# Design review: a minibinder against a Planctomycetales DUF2493 protein

Target, a DUF2493 domain-containing protein from Planctomycetales: MKVLVCGSRGWTRKDLIFDQLQLLEGEVIVIHGAARGADTHAGEVAEELNFDVFACPADWKRYGRAAGIIRNRQMLDDYQPELVLAFVRNWGRSPGSRHTVDLALQRGLDVRVFDEAGPLEVEL

Starting minibinder, 68 residues: MNEIVEFEEDGIKYAIARDEDAEPDESPYFLWPKNNEKLFDEFVEEMMKMTDEELEELLKKALKKKNQ

Structure prediction before any mutation:
């Protein structure tokens, strides 16, 4: 199973990421965008759980202002994850995660969004 | 402190924001079409050409419409 994790650069609740990733069954591969916060914590949790990890940094030098949205689409295109988990401090102020979630919803993927208080219901 | 702002132009829905958590070597601006993934490649070309001033002006216009 391939799972994409995104979220806020200020996300600190590594335990909440652990709670969701530990529920996944079979061989798990975690994909993340290599940003600080949720992405970095997801990589750490994946290592603790013996899951494989792919980090996908944005290429700011090559793509400038579009690097973030290009990277977000590339993660979905290249890895084709079955599940997207987003961990956001403020859903209205997390544009990178919002972009990734928007794409995943358009593709009909299983998307689960959390803030520090628990699961959020989100739509396009 | 900029929240994500949604707007519509020529029948296409967009989202725009300035990410307050961007690193100094990253662009803080996000702009994407919400419901038309087929336009992504053309949109990327345009975004790479825009200046920070143009993106900030677009954000201000989107906020202005929202508050009306």
């Amino acid at each position: 199973m391939k799972v994409l994790v995104c979220g806020s650069r200020g996300w600190t609740r590594k335990d909440l990421i652990f709670d969701q990733l530990q529920l996944l069954e079979g061989e798990v591969i975690v994909i993340h965008g290599a940003a600080r916060g949720a992405d970095t914590h997801a990589g750490e949790v994946a290592e603790e759980l013996n899951f494989d990890v792919f980090a996908c940094p944005a290429d700011w030098k090559r793509y400038g202002r579009a690097a973030g949205i290009i990277r977000n689409r590339q993660m979905l295109d290249d890895y084709q994850p079955e599940l997207v988990l987003a961990f956001v401090r403020n859903w209205g102020r997390s544009p990178g995660s919002r972009h990734t979630v928007d794409l995943a919803l358009q593709r009909g993927l299983d998307v689960r969004v959390f803030d520090e208080a628990g699961p959020l219901e989100v739509e396009l | 402190m900029n929240e994500i702002v949604e707007f519509e132009e020529d029948g296409i829905k967009y989202a725009i924001a300035r990410d307050e958590d961007a690193e100094p070597d990253e662009s803080p601006y996000f702009l994407w079409p919400k419901n038309n993934e087929k336009l992504f490649d053309e949109f990327v070309e345009e975004m790479m050409k825009m200046t920070d001033e143009e993106l900030e002006e677009l954000l201000k216009k989107a906020l202005k419409k929202k508050n009306q």

The site had a nonpolar centre bordered by arginines. The binder's strands covered target P95 and its neighbours R98, H99 and D102, while its first helix lay against target A66, I69 and I70. Around this centre, acidic binder side chains formed salt bridges with target R9, R36, R65, R73, R93, R98 and R107.

All structures and outcomes here were inferred from computational predictions, not measured. Each round applied one or more swaps to the parent, the best design up to that point.

## The N-terminus and the acidic loop

Round 1 made the swap M1S, and predicted affinity increased. The methionine at the binder's N-terminus had only grazed target R93, and the serine made no lasting contact with the target. A small polar residue may suit an exposed chain end better than a long nonpolar one, but the contacts did not explain the gain. M1S was carried forward.

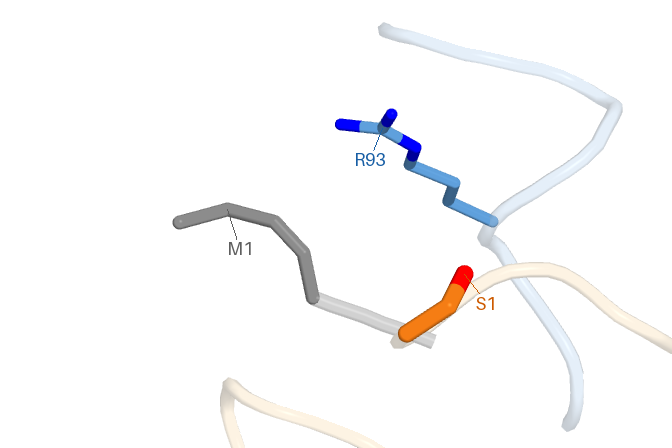
M1S near target R93, with the old side chain in gray, the new one in orange and the target in blue. Dashes in these pictures mark polar contacts in a single prediction; the text counts only contacts that most of the models share.

Round 2 combined E3K and E26Y, both in binder loops, and predicted affinity was far lower. E3 had lain against target R93 and formed a salt bridge with it, whereas lysine only brushed G92 and R93. Tyrosine at 26 still rested on target W60 but gave up the salt bridge to R9. Binder N2 moved against R93, while D21 lost its packing on R9 and F30 its contact with target G68. Removing two acids and adding a positive charge beside arginines probably spoiled the charge match, although neither swap was tested alone. The parent was kept.

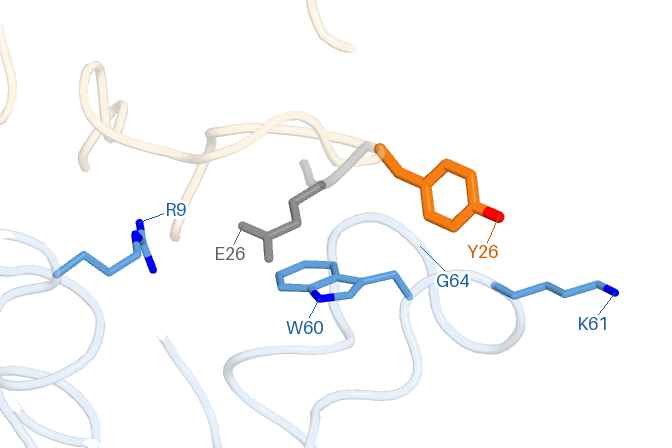
E26Y with target R9, W60, K61 and G64.

## The P95 patch and the second helix

Round 3, I4V with F30V, underperformed the parent in silico. In the N-terminal loop, V4 preserved the backbone hydrogen bond to target G92 and the contacts with P95 and R98, but no longer packed against G92. On the third strand, F30 had spanned target G68, I69, P95 and G96, and valine reached only P95. Binder E3 also lost its hold on target R93, which N2 contacted instead. Trimming two neighbours of P95 together may have loosened this region, but the cost could not be assigned to either one. The variant was dropped.

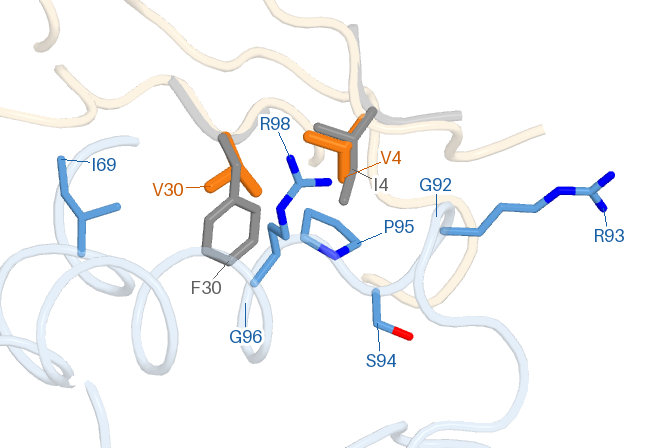
I4V and F30V with target I69, G92 to G96, and R98.

Round 4 introduced K65E in the binder's second helix and left predicted affinity essentially unchanged. Neither side chain made a persistent contact with the target. Extra negative charge away from the interface apparently offered little, even against an arginine-rich site, and the swap was not kept.

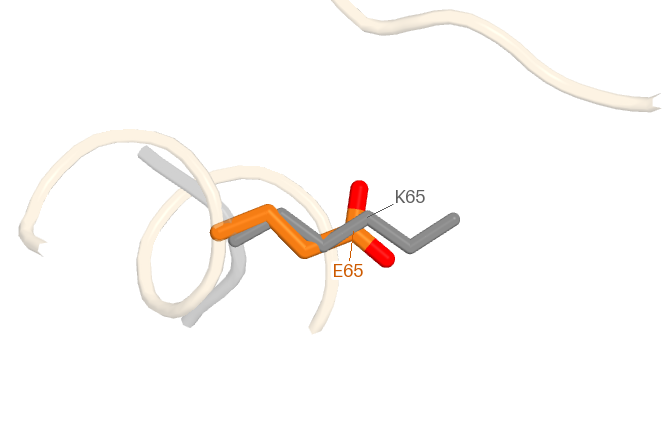
K65E on the binder, with no target residue near enough to be drawn.

In round 5, E6W and M50I together decreased predicted affinity. On the first strand, tryptophan lay against target R98 where glutamate had formed a salt bridge. Position 50, in a loop, kept its hydrogen bond to target R65, which came from the binder's backbone. Binder E3 again lost target R93 as N2 settled against it. The missing charge pairs were a plausible cause, though a cost from the branched isoleucine could not be excluded. Neither swap was retained.

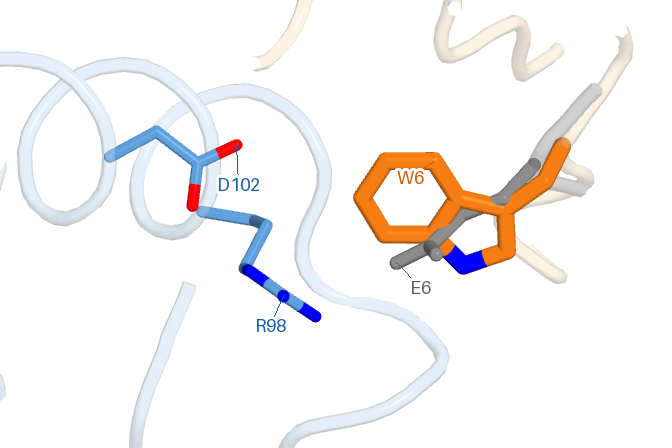
E6W beside target R98 and D102.

## The first helix and the R107 edge

Round 6 paired E37D with F43A in the first helix, a combination expected to hurt binding. Aspartate kept the glutamate's contacts with target L103, Q106 and R107, added a salt bridge to R73 and no longer sat near the like-charged D77. Alanine, however, lost the contact that F43 had made with target I69. Elsewhere, binder N2 replaced E3 against target R93, and F30 slipped off G68. Since the contacts at 37 looked no poorer, reduced cover over I69 seemed the likelier cause, though it was not isolated. The parent stayed.

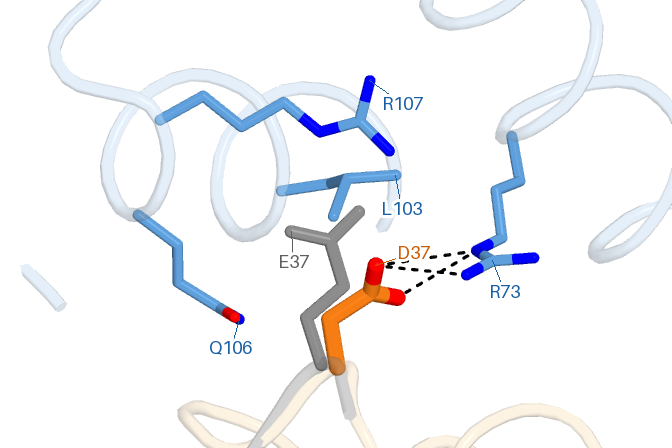
E37D among target R73, L103, Q106 and R107.

Round 7 tested E37N alone, and predicted affinity stayed about level. Asparagine lost the salt bridge to target R107 and only skimmed R73, L103, Q106 and R107. It also removed an acid from the vicinity of target D77. Either the lost attraction and the relieved repulsion offset each other, or this position contributed little to begin with. E37 remained.

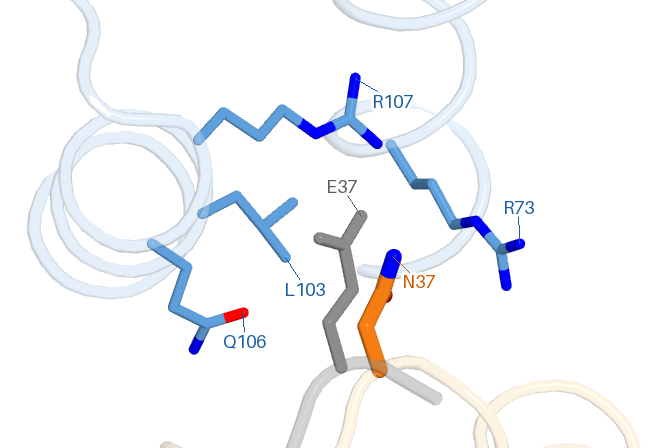
E37N with target R73, L103, Q106 and R107.

## The R9 loop and the D102 helix

Round 8 brought in D21E and W32Y, with no appreciable change in predicted affinity. In the acidic loop, E21 kept the aspartate's contacts with target R9 and R36 and added hydrogen bonds to the backbone of R9 and G10. On the third strand, tyrosine packed against and hydrogen-bonded to target H99 and D102, but lacked the tryptophan's contacts with P95 and R98. Binder F30 also lost target G68, and M47 lost A66. A gain in the loop may have cancelled a loss on the strand, or both effects may have been small. The parent was unchanged.

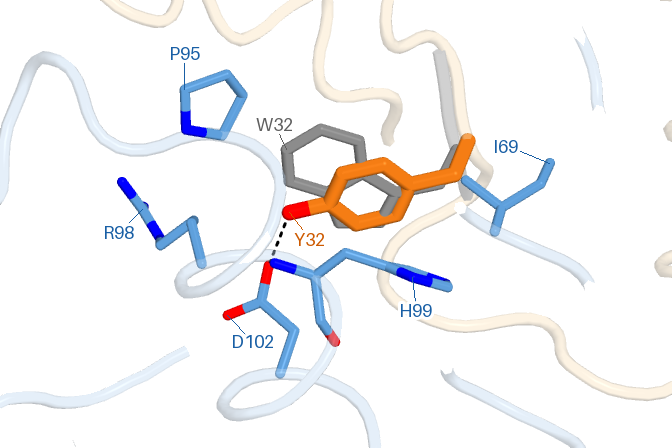
W32Y with target I69, P95, R98, H99 and D102.

Round 9 combined N2G with D21E and outperformed the parent in silico. Position 2 remained in only glancing contact with target G92 and R93. E21 again hydrogen-bonded to the backbone of target R9 and G10, and it also lay against S8. Binder E20 gained a salt bridge to target R93, and I4 gained contact with S94. Glutamate's extra methylene plausibly let its carboxylate reach backbone groups that aspartate could not, although a more flexible N-terminus may also have contributed. Both swaps were carried forward.

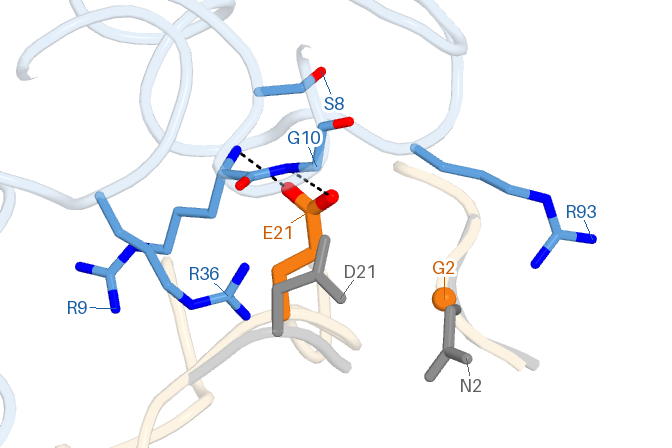
D21E and N2G with target S8, R9, G10, R36 and R93.

In round 10, W32K and K34Q sharply decreased predicted affinity. W32 had covered target P95, R98 and H99 while hydrogen-bonding to D102, and K34, in the following loop, had formed a salt bridge with D102. The variant could not be placed reliably on the target, so its contacts were unknown. It probably suffered from trading a broad ring for a flexible cation near R98, from losing the K34 salt bridge, or from both. It was discarded.

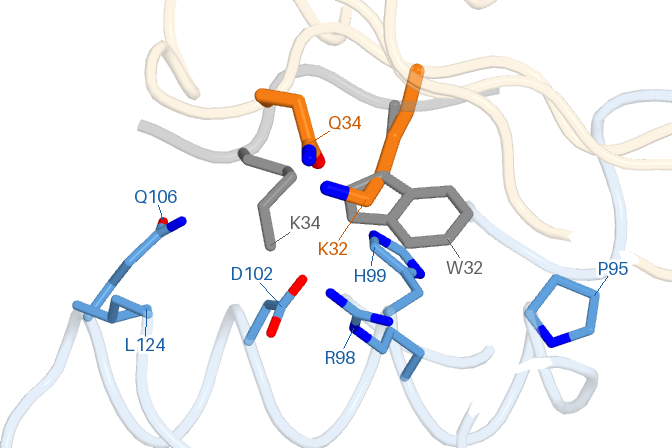
W32K and K34Q with target P95, R98, H99, D102, Q106 and L124.

Round 11, N35G, performed on a par with the parent in silico. The loop asparagine had made only light contact with target Q106. Glycine formed a backbone hydrogen bond to that residue while binder K34 lost its own, so the bond appeared simply to move along the chain. The swap was not adopted.

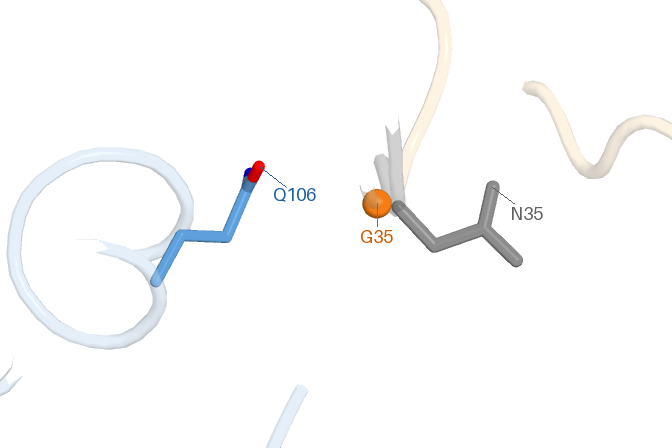
N35G beside target Q106.

With E21I and E26Q in round 12, predicted affinity was lower. Isoleucine still touched target R9 but lost S8 and the hydrogen bonds to R9, G10 and R36. Glutamine at 26 replaced the R9 salt bridge with a hydrogen bond, and it stayed against target W60 without hydrogen-bonding to it. Binder E23 gained packing against target R36. The result suggested that this stretch of the target favored carboxylates over neutral side chains, though the two swaps were not separated. Both glutamates stayed.

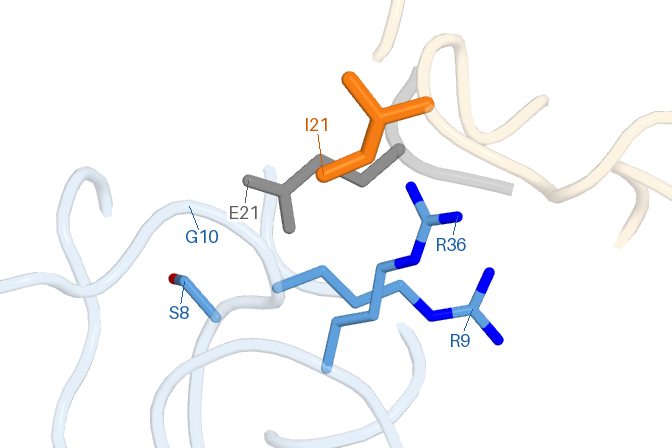
E21I with target S8, R9, G10 and R36.

## The helical face around R65 and R73

Round 13 introduced E37M and L55P, and the pair underperformed in silico. Methionine lay against target Q106 in place of the contacts with L103 and R107. Proline at 55, like the leucine, only grazed target R65. Binder M47 and M50 made new contacts with R65, and M47 reached target I69, but F40 lost I70. Because round 7 had tolerated the loss of the R107 salt bridge, proline's tendency to disrupt a helix, here the binder's second, was the more plausible explanation. The parent was retained.

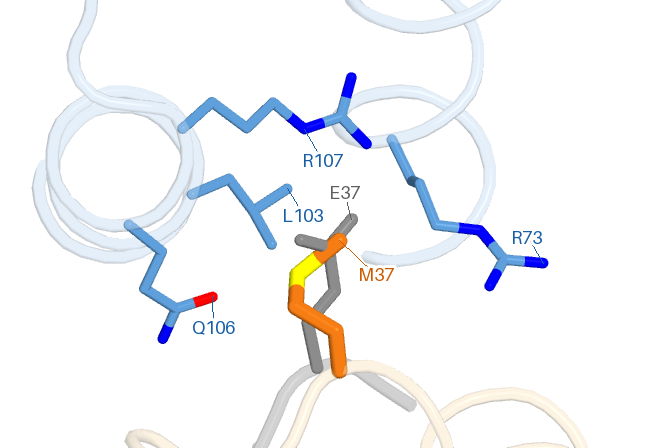
E37M with target R73, L103, Q106 and R107.

Round 14, D19T with F40Y, made little difference to predicted affinity. Threonine rested on target P95 as the loop aspartate had. In the first helix, tyrosine kept target R73 but left I69 and I70 for H99 and L103, forming a hydrogen bond to H99. Binder E20 lost its salt bridge to target R93. The new contacts seemed roughly to balance the lost ones, and neither swap was kept.

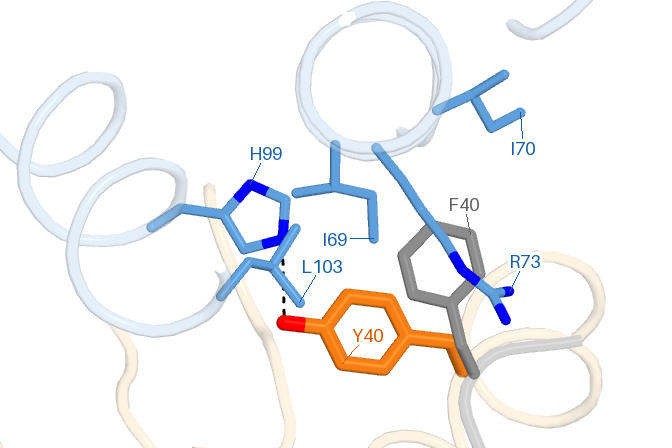
F40Y among target I69, I70, R73, H99 and L103.

## The G92 loop and the nonpolar centre

The swaps of round 15, I4T and E23Y, were together expected to hurt binding. Threonine kept the backbone pairing with target G92, added a side-chain hydrogen bond to it and still touched R98, but it lost the isoleucine's packing against G92, S94 and P95. Tyrosine at 23 lay against target R9 and R36 in place of a salt bridge to R36. Poorer nonpolar packing, the lost charge pair or both could have accounted for the decline. The variant was set aside.

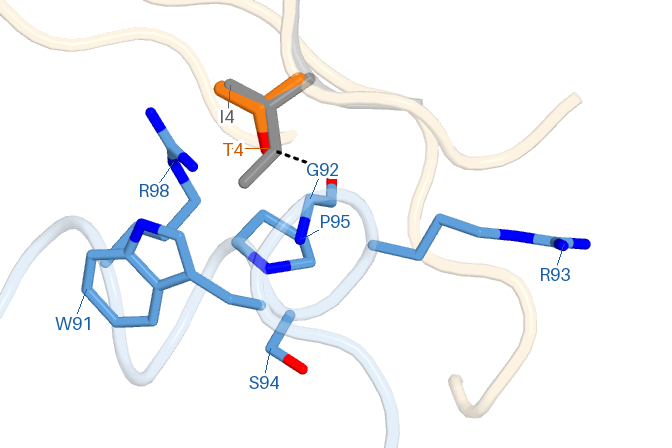
I4T with target W91 to P95, and R98.

Round 16 paired F30V with M47L, and predicted affinity was higher. As in round 3, valine touched only target P95, giving up G68, I69 and G96. Leucine in the first helix lay against target R65 and A66, just as methionine had. These contacts did not explain the gain. Leucine's lower flexibility or a better fit within the binder might have helped, but neither swap was isolated. The result did indicate that a ring at 30 was dispensable, and that the loss in round 3 may have depended on I4V. Both swaps were kept.

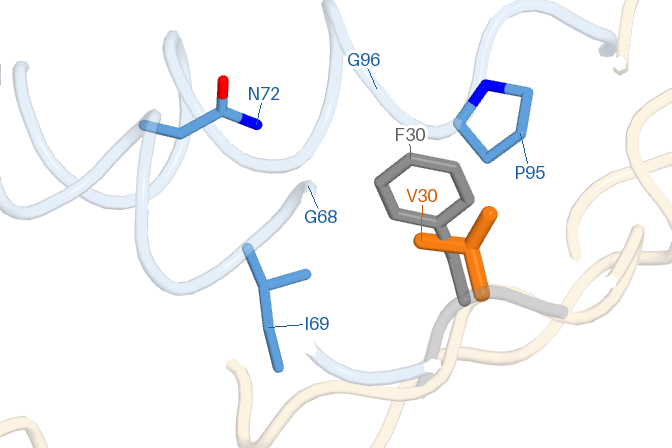
F30V with target G68, I69, N72, P95 and G96.

## The whole interface

The best design came from round 16 and carried M1S, N2G, D21E, F30V and M47L. Its predicted affinity was far higher than that of the starting design, and its interface was modelled with confidence.

Final sequence: SGEIVEFEEDGIKYAIARDEEAEPDESPYVLWPKNNEKLFDEFVEELMKMTDEELEELLKKALKKKNQ

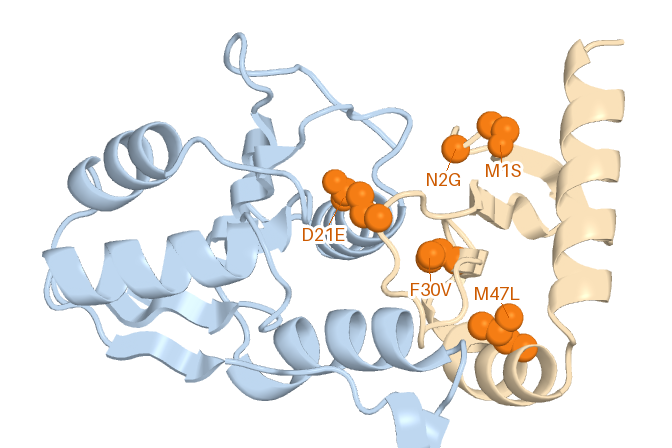
The final complex, with the target in pale blue, the binder in pale orange and the side chains that differ from the start as orange spheres.

The predictions favored nonpolar cover over the centre of the site. Around target P95, that meant isoleucine at binder position 4 and an aromatic hydrogen-bond donor at 32 that could reach target D102, with K34 alongside. Valine sufficed at 30 when paired with leucine at 47. Binder F40, F43, V44 and L47 covered the target helix bearing A66, I69 and I70.

At the rim, the predictions favored acids placed within reach of a partner: binder E3 and E20 at target R93, E6 at R98, E23 and E26 at the R9 and R36 patch, and E21 at the backbone of R9 and G10. The acid at 37 could give way to asparagine, and an added acid at binder position 65 brought no predicted benefit.

The changes to avoid, all inferred from paired swaps, were neutralizing or reversing the acids at 3, 6, 21, 23 and 26, shrinking I4 or F43, replacing W32 and K34 with lysine and glutamine, and putting proline in the second helix.